The target is a DUF1801 domain-containing protein from a Nitrososphaerota archaeon: MDCRGVESVSDPRKDVNQLLKTYDPRVSELAQKLRKLVKKTLPDAVETVKWGNPMYLLDGKNLAWIVGYSDHADLGFFVGAKLDSKLLEGTGKGIRHIKVRNEDDIKEAEFVRLLKEAAKLV

The starting design is a 92-residue minibinder: EKLQKYKLEIGAADLVVVRNLDTELFYMVEAEDLDELDPDAFSMTREEFKDRVKNLFKYYGADSYRLTPIDDDEGDGEVEVVYFEDFDDFLQ

Modelled complex:
């Protein structure tokens, strides 16, 4: 299927491709790489738009999100406090994120490990 | 800790913006999640907040948003319509 998994293709609020196109081109490319990594790593996760961001849910529970800023993108983890990586930032009760400013910041093996670990903990 | 809360309506989005007056950090979530969130978890700088709002304007093709102060003793405040070029001064 070359369309979104959601059948409501006319609702821009739920179209992650349309949302990512609103970022600056360089950041949009980084966000698309993060998106592809999440979808490849967790094919059963539901992708939607929440809080104006790409959001990923597993079994109805918040798992991860992506957000684009002017010069970087974040990959966020709702159970981040239970994960172990020097790349994780934040001080909240559970939520942590990783900042990605360029392609070299996309530590694919580490991100895959973190996504799989997070999926077991949600 | 002093928090200001606003209802933000931009295009089809209906969000709550929280500003921490002590740190000048912001976060933006849907109202149903507000009581569950740690403000520091989604905190962003003023410039990061501006980036997100700018992207939402592009996404919805909007040129303004409606902002309604909430969480004061008088309940919801008056609705304000804020144009994109003016939102920086409004949140000072």
């Amino acid at each position: 299927m070359d369309c979104r998994g959601v059948e409501s293709v006319s609702d821009p609020r739920k179209d992650v491709n349309q949302l990512l196109k609103t970022y600056d081109p360089r950041v949009s490319e980084l966000a698309q790489k993060l998106r592809k990594l999440v979808k490849k790593t967790l094919p059963d996760a539901v992708e939607t738009v929440k809080w104006g961001n790409p959001m990923y849910l597993l079994d109805g529970k918040n798992l991860a999100w992506i957000v684009g800023y002017s010069d970087h993108a974040d990959l966020g983890f709702f159970v981040g406090a239970k994960l172990d990586s020097k790349l994780l930032e934040g001080t909240g009760k559970g939520i942590r994120h990783i900042k990605v400013r360029n392609e070299d910041d996309i530590k694919e093996a580490e991100f895959v490990r973190l996504l799989k670990e997070a999926a077991k903990l949600v | 800790e002093k928090l200001q809360k606003y209802k933000l309506e931009i295009g089809a989005a209906d969000l709550v913006v929280v500003r921490n007056l002590d740190t000048e950090l912001f976060y933006m979530v849907e109202a149903e999640d507000l009581d569950e969130l740690d403000p520091d978890a989604f905190s962003m700088t003023r410039e990061e907040f501006k980036d997100r709002v700018k992207n939402l304007f592009k996404y919805y093709g909007a040129d303004s948003y409606r902002l309604t102060p909430i969480d004061d003793d008088e309940g919801d405040g008056e609705v304000e319509v804020v144009y994109f070029e003016d939102f920086d001064d409004f949140l000072q």

The site has two neighboring parts. In one, the target's loop residue W51 is surrounded by binder side chains, with the target's W65, F78 and I95 extending the nonpolar surface. In the other, the binder's second helix lies across the target's Y69, S70 and H72 and reaches its R13, L19 and T22. All structures and changes in binding described here are computed predictions, untested by experiment.

Trial 1 makes E32S in the binder's first helix, where the glutamate has no lasting contact with the target. The mutation is predicted to be neutral and is not kept. Serine finds no partner either, and although binder L15 leaves target W51, the position seems to contribute little.

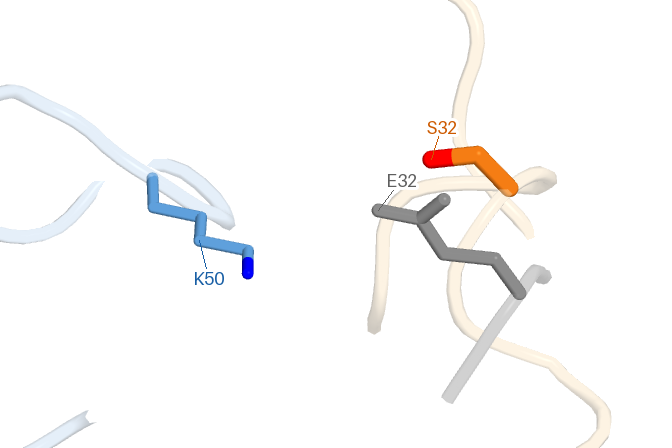
E32S near target K50, with the old side chain in gray, the new one in orange and the target in blue. Here and below, any dashes link polar atoms that lie close in one sampled model; a bond that most other predictions lack is treated as absent in the text.

Trial 2 makes R52K in the second helix. The arginine hydrogen-bonds to the target's N53 and W51 backbone and rests against its V67 and Y69. The variant ranks better and becomes the best design so far. Lysine keeps those hydrogen bonds but lies against target G52, while binder M44 takes up contact with Y69. The slimmer cation may let the surfaces settle together, offsetting a lost salt bridge between binder D33 and target K50.

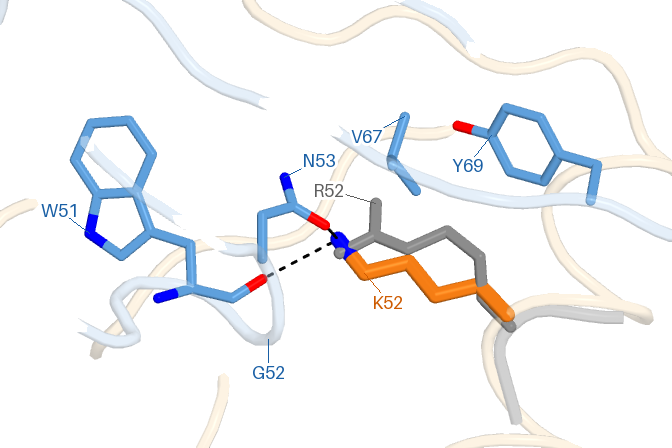
R52K with target W51, G52, N53, V67 and Y69.

Trial 3 tests Y59L farther along that helix. The tyrosine hydrogen-bonds to the target backbone at P12, R13 and K14 and touches P12, R13, Q18 and L19. The mutation is predicted to be deleterious, so tyrosine stays. Leucine preserves the packing and adds target T22, but it has no hydroxyl, and the missing backbone bonds probably account for the cost.

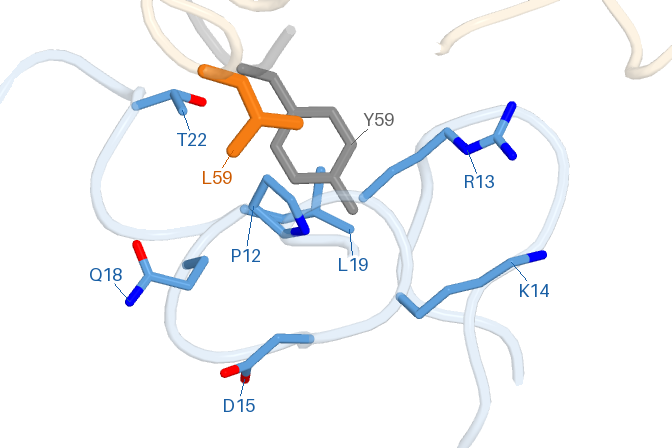
Y59L with the target's P12 to D15 loop, Q18, L19 and T22.

Trial 4 makes E30A in a binder loop, where the glutamate leans on target W51. This ranks worse and is set aside. Alanine scarcely reaches the tryptophan, which suggests that the glutamate, despite its charge, supplies useful packing surface.

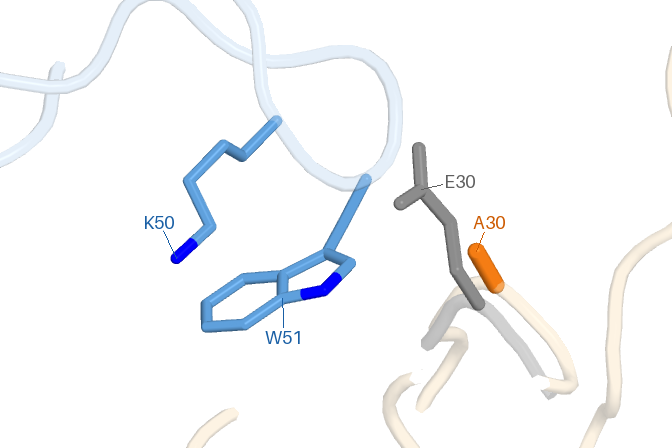
E30A beside target K50 and W51.

Trial 5 introduces D14V at a binder loop position with no persistent target partner. The ranking is about the same, and aspartate is retained. Valine also stays out of contact, so its nonpolar surface presumably has nothing to bury against. Binder F42 loses touch with target F78 at no evident cost.

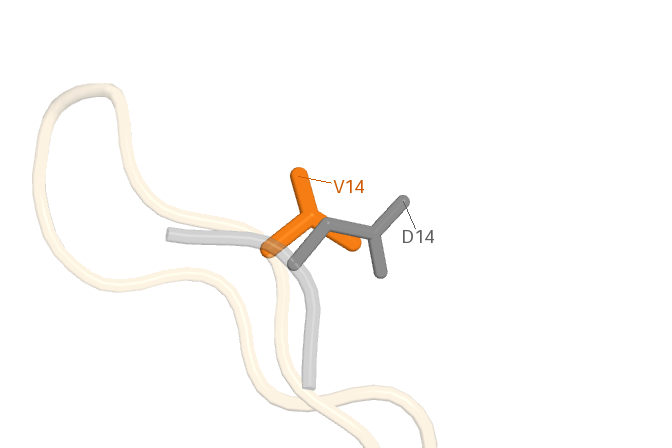
D14V, with no target residue near enough to draw.

Trial 6 makes K58M in the second helix, where the lysine rests on target T22. The predicted effect is neutral, and the mutation is not carried forward. Methionine makes the same contact, implying that a long side chain serves here with or without a charge.

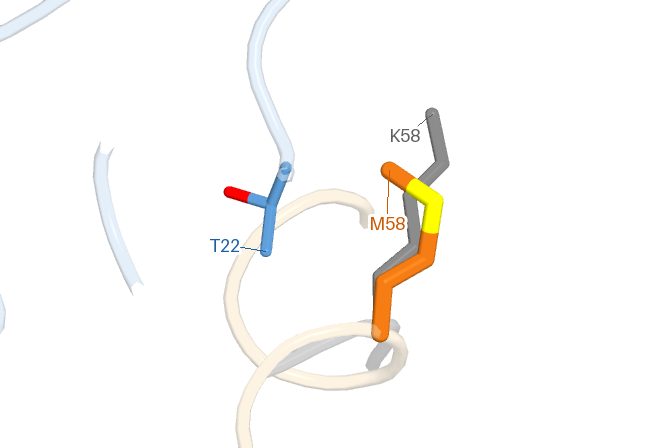
K58M beside target T22.

Trial 7 tests F42P in a binder loop, where the phenylalanine sits against the target's W51, W65 and F78. The mutation is predicted to stabilize the complex greatly, making R52K+F42P the best design so far. Proline touches the same aromatic residues and also target I95. Nearby, binder D40 gains contact with I95 and a hydrogen bond to the target's G94 backbone, and binder A41 meets W51, while binder L37 and D38 give up contacts. Proline restricts its own backbone, and may hold the loop in a shape that suits this nonpolar patch.

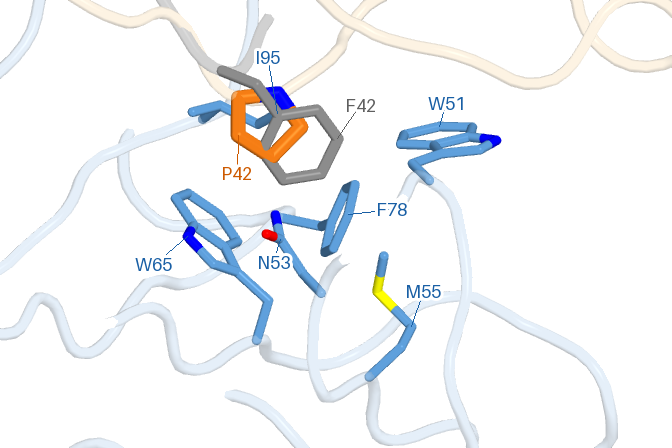
F42P among target W51, W65, F78 and I95.

Trial 8 returns to Y59L in this new background, where the tyrosine hydrogen-bonds to the target's R13 backbone and touches its R13, Q18, L19 and V49. The variant ranks far worse and is dropped. Leucine packs in the same region without the hydrogen bond, while binder N55 loses target Y23 and G68 and binder P42 loses I95. The tyrosine may therefore help position more than its own end of the helix.

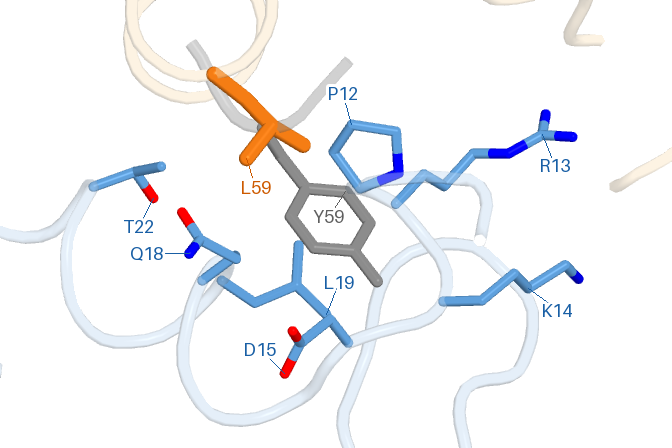
Y59L in the R52K+F42P background, with target P12, R13, Q18, L19 and T22.

Trial 9 revisits E30A, with the glutamate now hydrogen-bonding to the backbone of target W51 as well as lying against that residue. The mutation is predicted to be strongly deleterious and is not adopted. Alanine again only grazes W51. Losing a hydrogen bond along with the packing could explain why the penalty is larger than before.

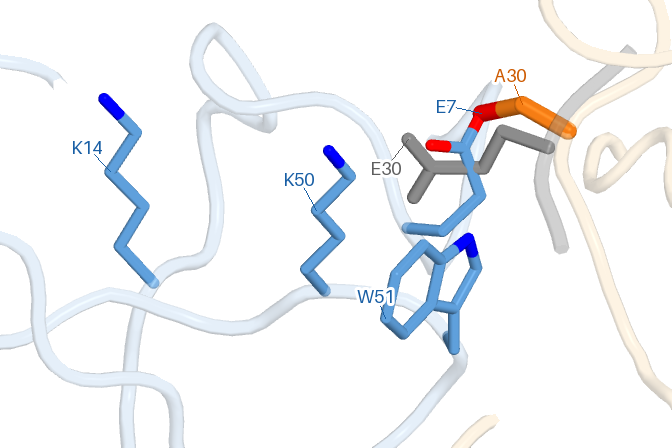
E30A with target E7, K14, K50 and W51.

Trial 10 makes E48F in the second helix. The glutamate touches target Y69 and H72 and hydrogen-bonds to the histidine, but also lies near the like charge of target D74. The variant ranks far worse, and glutamate stays. Phenylalanine retains only Y69, and binder E30, D40 and M44 lose contacts too. An aromatic ring apparently cannot replace the polar link to H72.

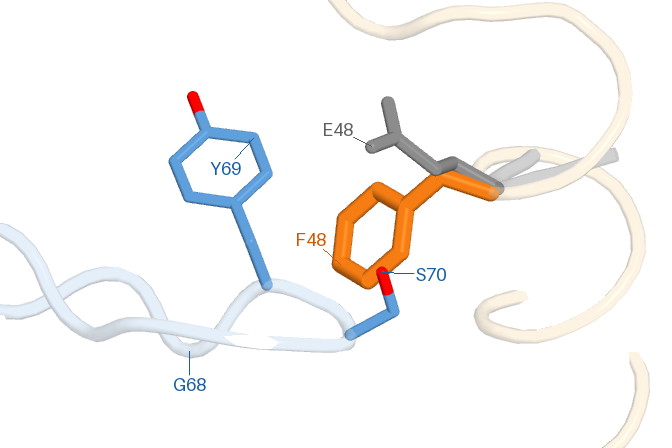
E48F with target G68, Y69 and S70, the old binder superimposed on the new pose.

Trial 11 introduces A41L in the loop beside binder P42, where the alanine touches target W51. This is predicted to destabilize the complex severely and is discarded. Leucine still touches W51, and the only contact lost is between binder Y59 and target V49. The contacts do not explain so large an effect.

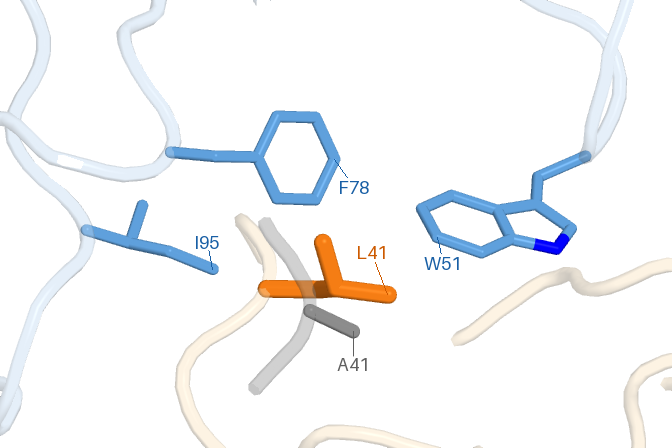
A41L with target W51, F78 and I95.

Trial 12 tests P42K, replacing the proline that nestles among the target's W51, W65, F78 and I95. The variant ranks far worse, so proline remains. No reliable bound arrangement emerges, leaving the lysine's contacts unknown. A charge is plausibly costly in this nonpolar patch, and the loop would also lose proline's restraint.

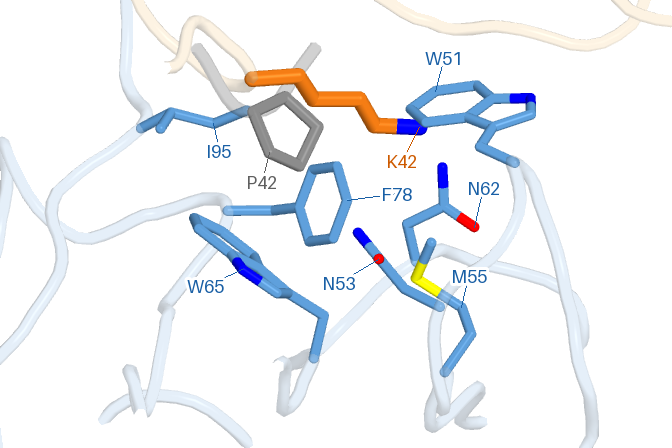
P42K superimposed on the earlier design's pose, with target W51, W65, F78 and I95.

Trial 13 makes E30L, at the loop glutamate that contacts target W51 and bonds to its backbone. The prediction is strongly deleterious, and the best design so far stands. The variant cannot be placed on the target with confidence. Taken with the alanine results, this suggests that nonpolar bulk is no substitute for glutamate's unbranched stem and polar tip.

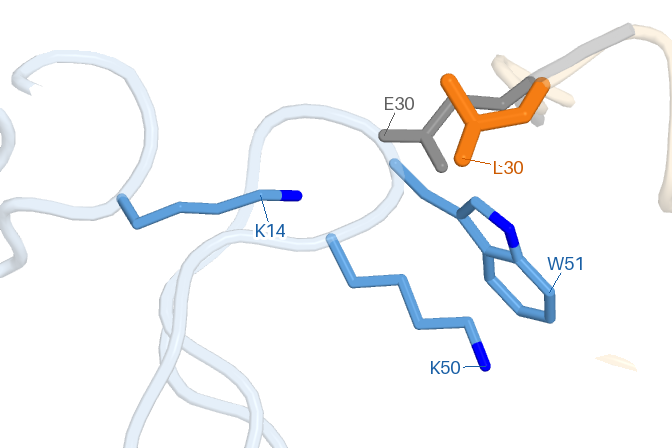
E30L overlaid on the earlier design's pose, with target K14, K50 and W51.

Trial 14 tests E48Q, at the helix glutamate that touches target Y69 and bonds to H72 near D74. It ranks far worse and is not kept. Glutamine, like phenylalanine, holds only Y69, and binder D51 and N55 also lose contacts. Because glutamine is so close to glutamate in shape, the carboxylate itself seems to matter, its pairing with H72 outweighing any repulsion from D74.

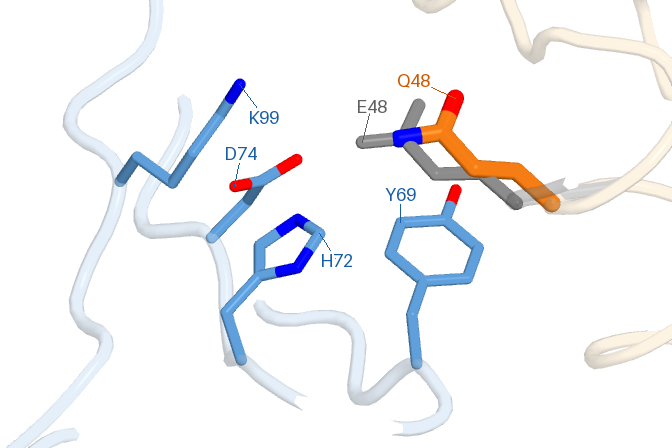
E48Q with target Y69, H72, D74 and K99.

Trial 15 makes A41W, at the loop alanine resting on target W51. The mutation is predicted to be beneficial and joins the best design so far. Tryptophan keeps the W51 contact, and binder M28 now shares it. Binder D38 packs against target K93 and binder D40 bonds to the I95 backbone, although binder E30 loses its hydrogen bond. Since leucine fares so poorly here, added bulk alone is an unlikely explanation; a flat aromatic ring may fit against W51 where a branched chain does not.

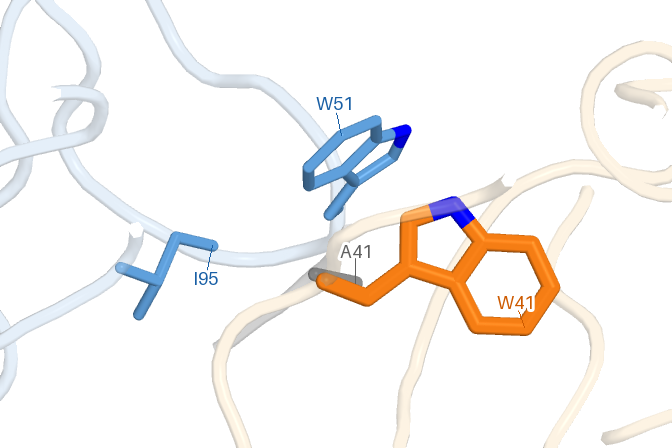
A41W with target W51 and I95.

Trial 16 makes N55V in the second helix, where the asparagine touches target T22 and Y23 and hydrogen-bonds to the G68 backbone. The mutation is predicted to destabilize the complex greatly and is left out. Valine keeps only Y23, while binder M28 parts from W51 and binder D38 loses its salt bridge to target K93. The likely cause is removal of an amide that ties the helix to the target's main chain.

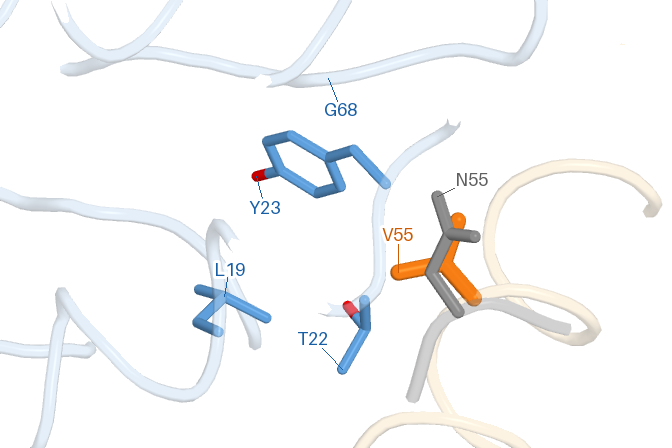
N55V with target L19, T22, Y23 and G68.

The best design overall is A41W+F42P+R52K, which ranks far better than the start and has a confidently predicted interface: EKLQKYKLEIGAADLVVVRNLDTELFYMVEAEDLDELDPDWPSMTREEFKDKVKNLFKYYGADSYRLTPIDDDEGDGEVEVVYFEDFDDFLQ

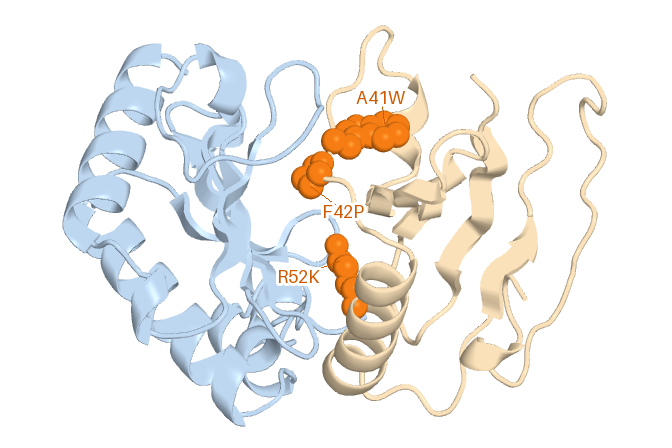
The final complex, with the target in pale blue, the binder in pale orange and the mutated side chains of A41W+F42P+R52K as orange spheres.

The predictions favor a binder that encloses the target's W51 and anchors a helix beside it with hydrogen bonds. Around W51, they favor tryptophan at binder position 41, glutamate at 30, and proline at 42, where it also meets the target's W65, F78 and I95. Along the helix, they favor glutamate at 48 for target H72, lysine at 52 for target N53 and the W51 backbone, asparagine at 55 for the target's G68 backbone, and tyrosine at 59 for the backbone around target R13. Binder positions 14, 32 and 58 tolerate the substitutions tried. The changes to avoid, by these predictions, are lysine at 42, leucine at 41, alanine or leucine at 30, loss of the carboxylate at 48, and aliphatic replacements for the hydrogen-bonding side chains at 55 and 59.